A tryptophan set in a strand, with tyrosines and a phenylalanine for company, is the most distinctive residue of this site on a META domain-containing protein from Dyadobacter luteus. The binder was a nanobody (VHH). All structures and outcomes here are a structural model's predictions, plausible but never checked by experiment.

Target sequence: MPQMDFLDASSSGMWHLSELETGPYGNRYWVKANGTAKDIRIILQDGTMLTSDSLQVCCAPKAYKIGNTLKDIPEPAAKYVNPACAVVQCENCSVWEMDLKGDQLIITYCKGEKFKYVRRQ

Starting nanobody: QVQLQESGGGLVQAGDSLRLSCAASGRTFGLYNMGWFRQAPGKEREFVAGIYAIGGGTHYADFVKGRFTISRDNVKNTVYLQMNSLKPEDTAVYYCAALYYSSTGFYSEDVDYWGQGTQVTVSS

Numbering is sequential along each chain, with no antibody scheme. At the start, the nanobody's CDR1 lay against target L20, Y29, V31 and A33. CDR2 reached target V87 to Q89, Y109, E113 and F115, while CDR3 met target L17, N34, K38 and D39. Each trial changed the nanobody and was compared with the reference, meaning the best design up to that point.

## Trial 1

G30P+Y100R+Y107V left predicted affinity essentially unchanged, and the starting design remained the reference. In CDR3, Y100 had rested against target N34 and D39 and hydrogen bonded to D39; arginine replaced this with a salt bridge to D39. P30 settled against target L20, and position 107 made no lasting contact either way. Elsewhere, G55 lost its backbone bond to target E113, so gains and losses may have cancelled.

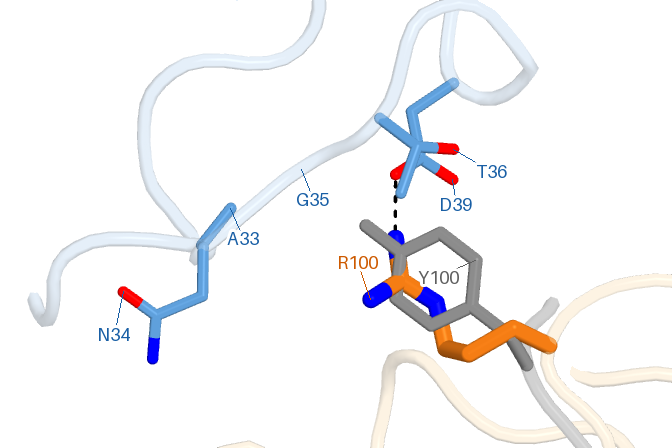
Y100R near target N34 and D39, with the old side chain gray, the new one orange and target residues blue. Each close-up shows one of several predicted models, with close polar atoms joined by dashes; the text follows the consensus of the predictions, so the two can differ.

## Trial 2

With R27Y+G57Y+T58F, predicted affinity decreased sharply. R27 had lain across target Y29 and V31, G57 had been close to target V88 and Q89, and T58 had paired its backbone with Q89. The variant could not be placed reliably, so its contacts offer no explanation. A ring replacing glycine might have crowded CDR2.

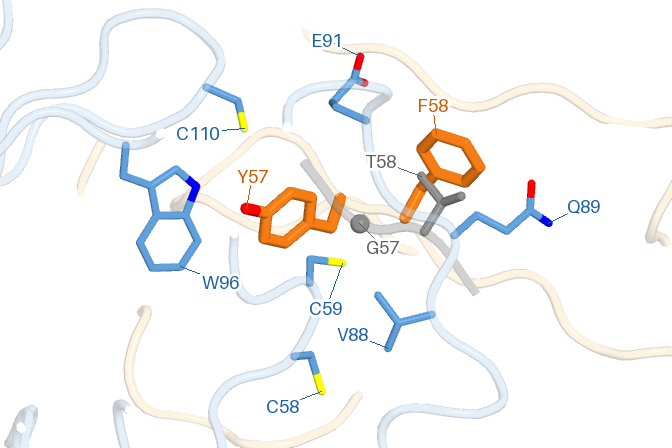
G57Y+T58F near target C59, V88, Q89 and E91.

## Trial 3

Y52N+G55F+T58I was disfavored by the calculation. F55 reached target W96, I107, Y109 and F115, and I58 kept the backbone bond to target Q89. However, N52 gave up the tyrosine's contact with target V88, and the pose shifted, separating I54 from target Y109 and H59 from target V87. Filling the aromatic patch apparently did not repay the disturbance.

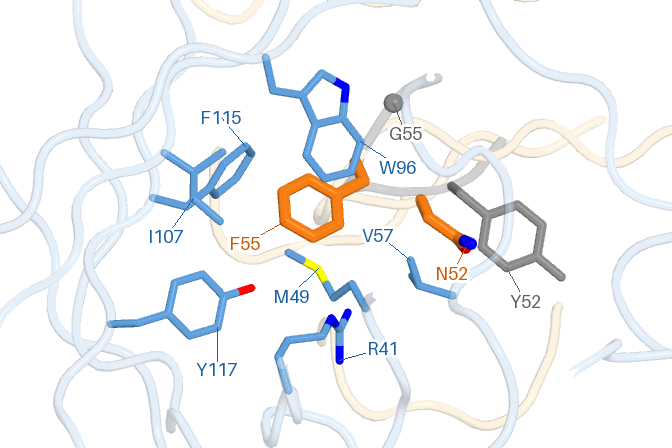
G55F+Y52N with target R41, W96, I107 and F115.

## Trial 4

Y52N+G55K caused a large decrease in predicted affinity, and no trustworthy pose emerged. The changes removed the ring that had met target V88 and put a positive charge at position 55, whose backbone had bonded to target E113. Either could have been responsible.

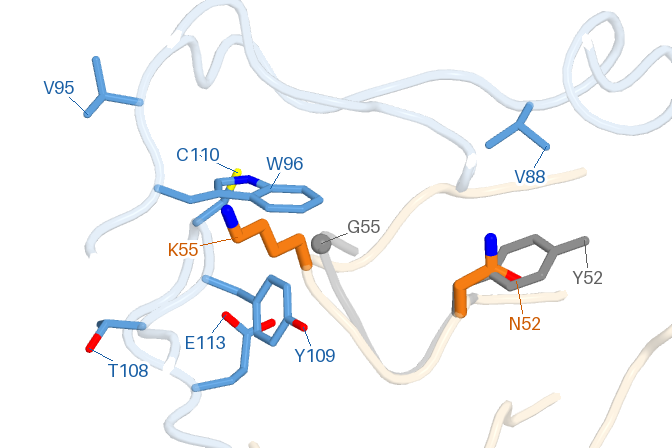
G55K+Y52N laid onto the earlier design's pose, near target V88, W96, Y109 and E113.

## Trial 5

Predicted affinity increased with T28Q+G105N, which became the reference. In CDR1, T28 had only grazed target V31 and K32. The longer glutamine hydrogen bonded to the backbone of target K32 and to N34, while N105 in CDR3 merely brushed target A84. The amide's reach seems the likelier source of the gain, although neither change was tested alone.

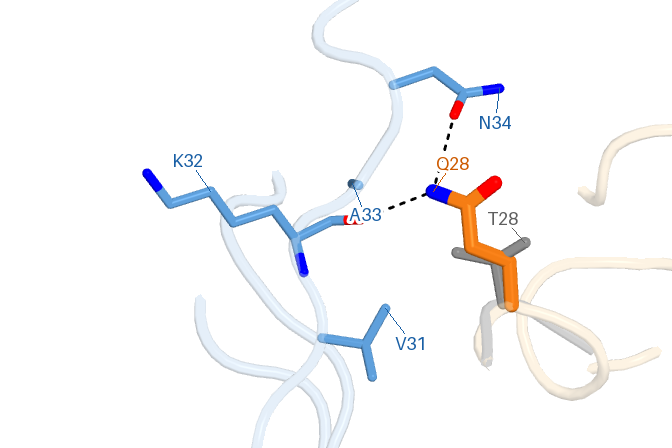
T28Q beside target V31, K32, A33 and N34.

## Trial 6

The calculation disfavored R27M+G55A. Methionine did not keep the arginine's contacts with target Y29 and V31, and neighboring Q28 lost its hydrogen bonds to target K32 and N34. A55 gave up the backbone bond to target E113 for glancing contacts around W96. R27 may help hold CDR1 where Q28 can bond.

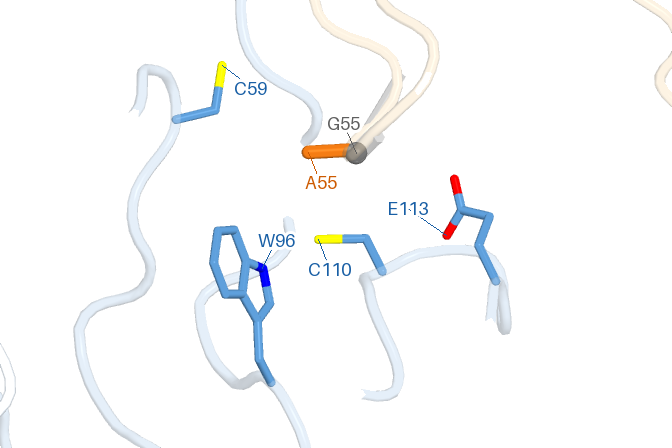
G55A near target C59, W96, C110 and E113.

## Trial 7

R27G+Y52L+Y100H decreased predicted affinity. G27 lost touch with the target, and L52 only skimmed target V88, where tyrosine had sat firmly. H100 still hydrogen bonded to target D39 but no longer engaged N34. All three side chains were smaller, and the lost surface contact probably mattered.

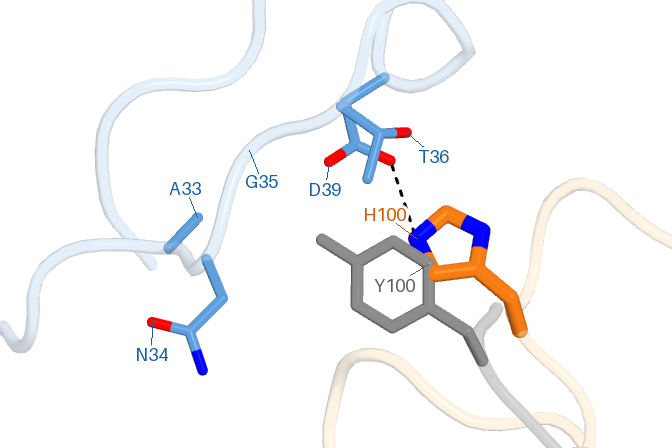
Y100H near target N34, T36 and D39.

## Trial 8

T58Y+Y101N+T104V was favored by the calculation and was carried forward as the reference. Y58 kept the backbone pairing with target Q89, laid its ring along Q89 and E91, and hydrogen bonded to E91. N101 left the tyrosine's partners, target L17 and D39, to bond with T36 and K38. V104, a nonpolar counterpart of threonine, fitted more closely against target C58 and A84. Any of these could have helped offset the loss of G55's bond to target E113.

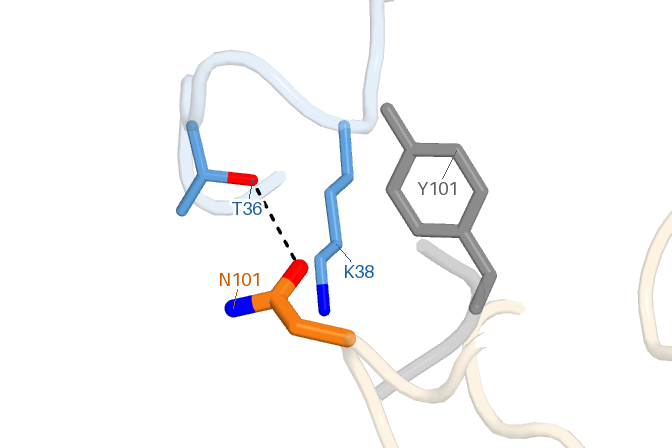
Y101N with target T36 and K38, the old binder laid onto the new pose.

## Trial 9

After R27V+V104L+N105M, predicted affinity decreased. In CDR3, L104 added target C85 to the valine's contacts, and M105 leaned on target V87. But V27 fell short of target Y29 and V31, and Y100 let go of target N34. Those losses seem to have outweighed the added hydrophobic contact.

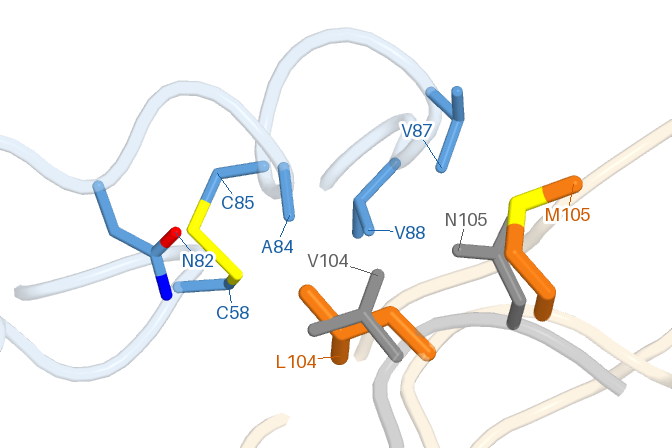
V104L+N105M against target C58, A84, C85 and V87.

## Trial 10

R27Q+Y100E was disfavored by the calculation. Q27 stayed engaged, hydrogen bonding to target Y29 and touching V31. E100, however, lost the tyrosine's hold on target N34 and D39 and only brushed T36. A carboxylate beside an aspartate is a plausible source of repulsion.

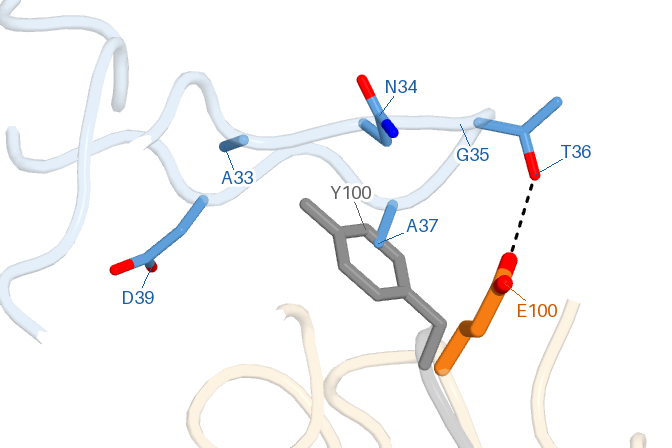
Y100E near target N34, T36 and D39.

## Trial 11

Y58F+N101F lowered predicted affinity. Without the hydroxyl, F58 lost the hydrogen bond and ring contact with target E91, though it stayed paired with Q89. F101 returned to target L17 and D39, abandoning the asparagine's bonds to T36 and K38. Both changes removed polar partners, so their costs cannot be separated.

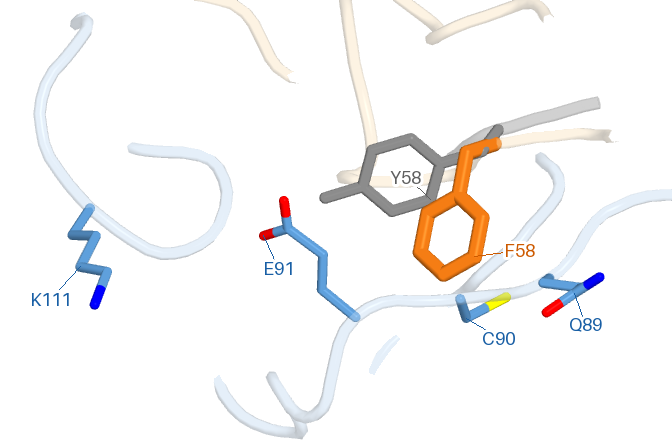
Y58F alongside target Q89, C90 and E91.

## Trial 12

The calculation also disfavored L31I+Y58I. In CDR1, isoleucine kept the leucine's contact with target L20 but lost A33, perhaps because it branches closer to the backbone. I58 retained only the backbone bond to target Q89, giving up what the tyrosine side chain had made with Q89 and E91.

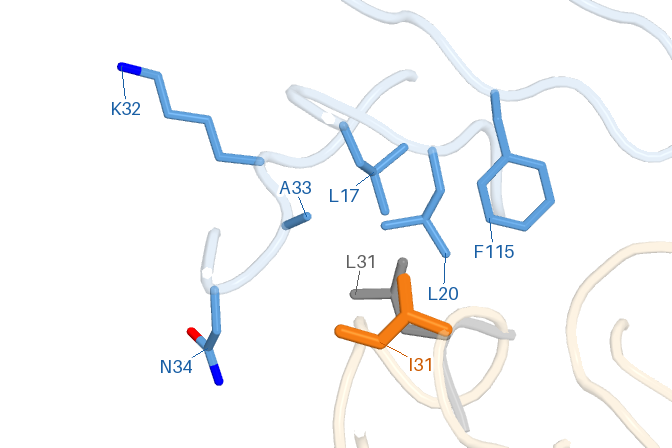
L31I near target L17, L20 and A33.

## Trial 13

For L31W+Y100F+N101D, predicted affinity decreased. W31 spread beyond target L20 and A33 to cover L17, E19 and F115. Meanwhile F100, lacking a hydroxyl, lost the hydrogen bonds to target N34 and D39, and D101 dropped away from target T36 and K38. A broader footprint apparently could not replace those polar interactions.

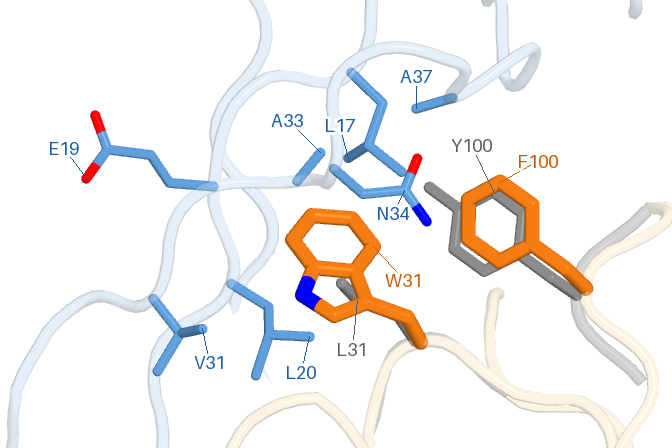
L31W+Y100F with target L17, L20, A33 and N34.

## Trial 14

Y58F+H59F+S102E made no appreciable difference to predicted affinity, and the reference stood. F58 again lost target E91, while F59 met target V87 as histidine had. Where serine had hardly reached target K38, E102 hydrogen bonded to its backbone and to target S52, but sat near the like charge of target D53. The new bonds may have balanced these drawbacks.

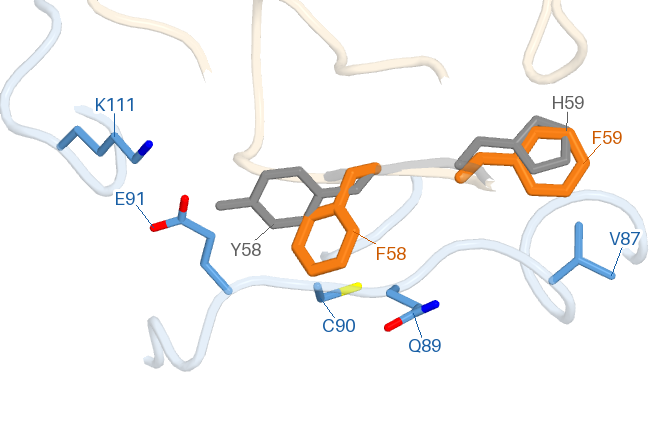
Y58F+H59F beside target V87, Q89 and E91.

## Trial 15

I54V+G55E+G56R increased predicted affinity and became the reference. V54 preserved the isoleucine's contacts with target Y109 and F115. E55 formed a salt bridge with target R41 and lay against V57, W96 and Y109, a region glycine had only skirted. R56 kept the backbone pairing with target E91 and added a salt bridge to it. Matching charges across CDR2 is the likely explanation, though the individual shares are unknown.

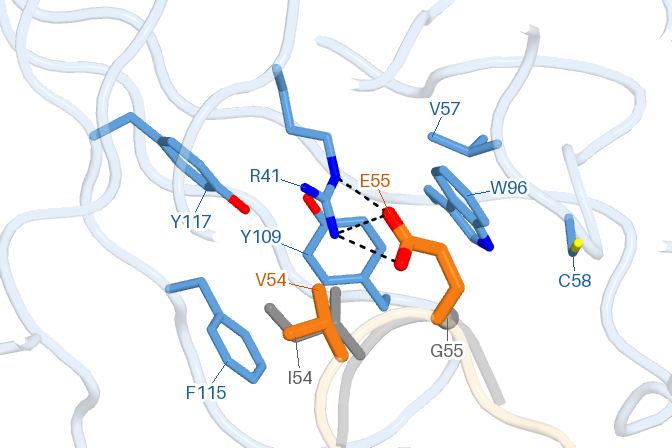
G55E+I54V with target R41, V57, W96, Y109 and F115.

## Trial 16

R27V+L31M+N105H was disfavored by the calculation. M31 extended the leucine's contacts to target E19, V31 and K32, and H105 rested on target V87. Yet V27 again missed target Y29 and V31, and E55 slipped off target W96 and Y109. The added contacts seem to have been worth less than those lost.

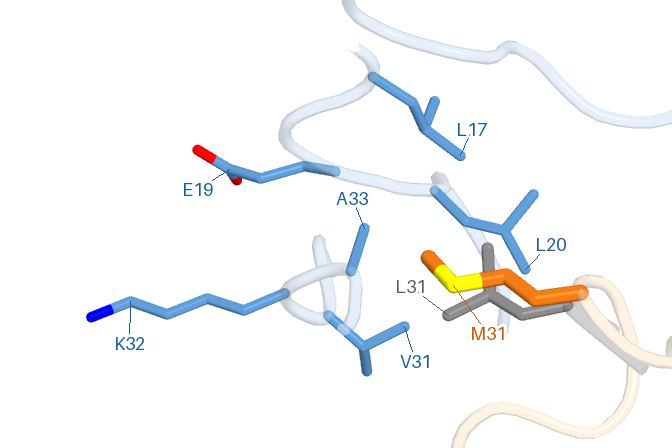
L31M among target E19, L20, V31, K32 and A33.

## Trial 17

Predicted affinity decreased steeply with A53L+Y100G. L53 made firmer contact with target F115 than alanine had. G100 kept only a backbone bond to target K38, losing everything the tyrosine had made with N34 and D39. Removing that ring probably cost most, although the leucine may also have strained CDR2, where E55 lost target Y109.

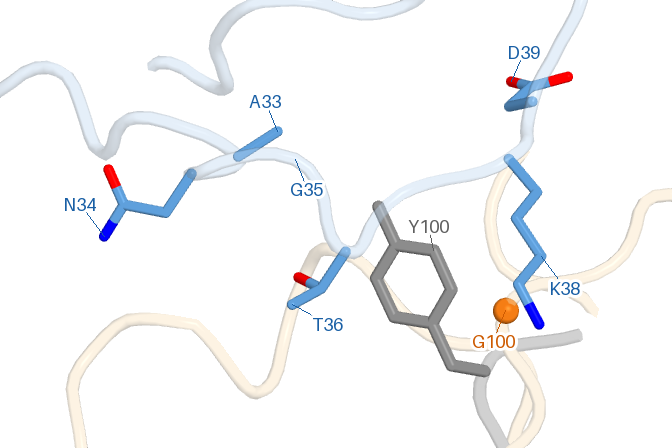
Y100G near target N34, K38 and D39.

## Trial 18

The calculation strongly disfavored G30L+Y32N+R56Y. L30 reached target L20 and F115, but N32 lost the tyrosine's slight touch on target N34, and Q28 lost its bond to that residue. Y56 traded the salt bridge with target E91 for contact with K111 and a hydrogen bond to E113. The contacts do not fully explain so large a drop; CDR1's shape may also have suffered.

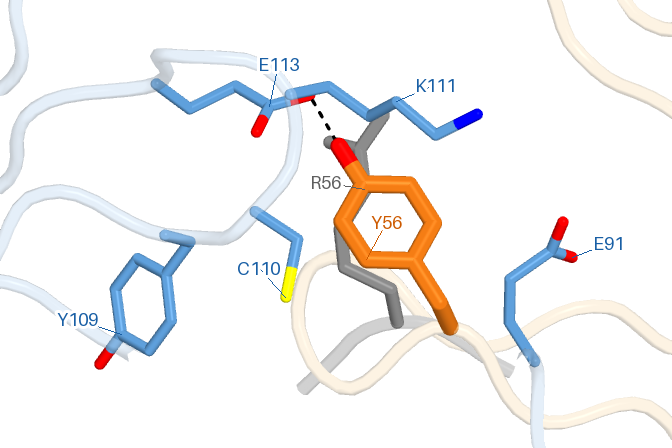
R56Y near target E91, K111 and E113.

## The resulting design

The best design came from trial 15 and carried T28Q+I54V+G55E+G56R+T58Y+Y101N+T104V+G105N. Its predicted affinity was far above the start's, and its interface was modelled with confidence.

Final nanobody: QVQLQESGGGLVQAGDSLRLSCAASGRQFGLYNMGWFRQAPGKEREFVAGIYAVERGYHYADFVKGRFTISRDNVKNTVYLQMNSLKPEDTAVYYCAALYNSSVNFYSEDVDYWGQGTQVTVSS

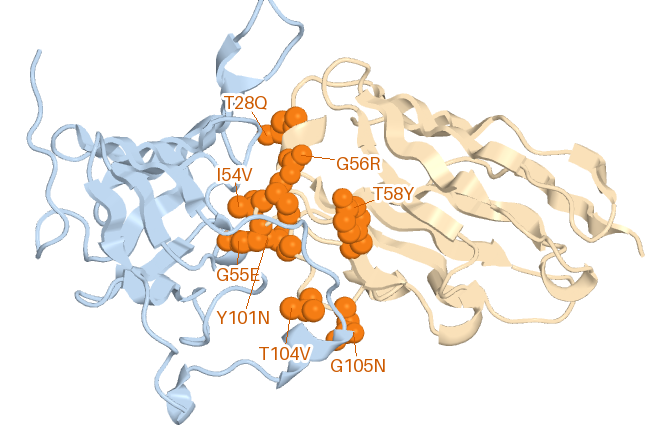
The whole final complex, with the target pale blue, the binder pale orange and side chains that differ from the start as orange spheres.

Since every trial combined changes, the preferences at single positions are inferences. In CDR2, the predictions favor glutamate at 55 facing target R41 and W96, arginine at 56 facing target E91, and tyrosine at 58 along target Q89 and E91. Around them, they favor Y52 against target V88 and a branched hydrophobic residue at 54 against target Y109 and F115.

In CDR1, they favor R27 across target Y29 and V31, glutamine at 28 bonding to target K32 and N34, and leucine at 31 against target L20 and A33. In CDR3, they favor Y100 spanning target N34 and D39, asparagine at 101 for target T36, and valine at 104 against target C58 and A84. Arginine at 100 was tolerated in one combination.

The predictions argue against replacing R27 or Y52, putting a small or acidic residue at 100, and gaining hydrophobic bulk at the expense of established hydrogen bonds and salt bridges.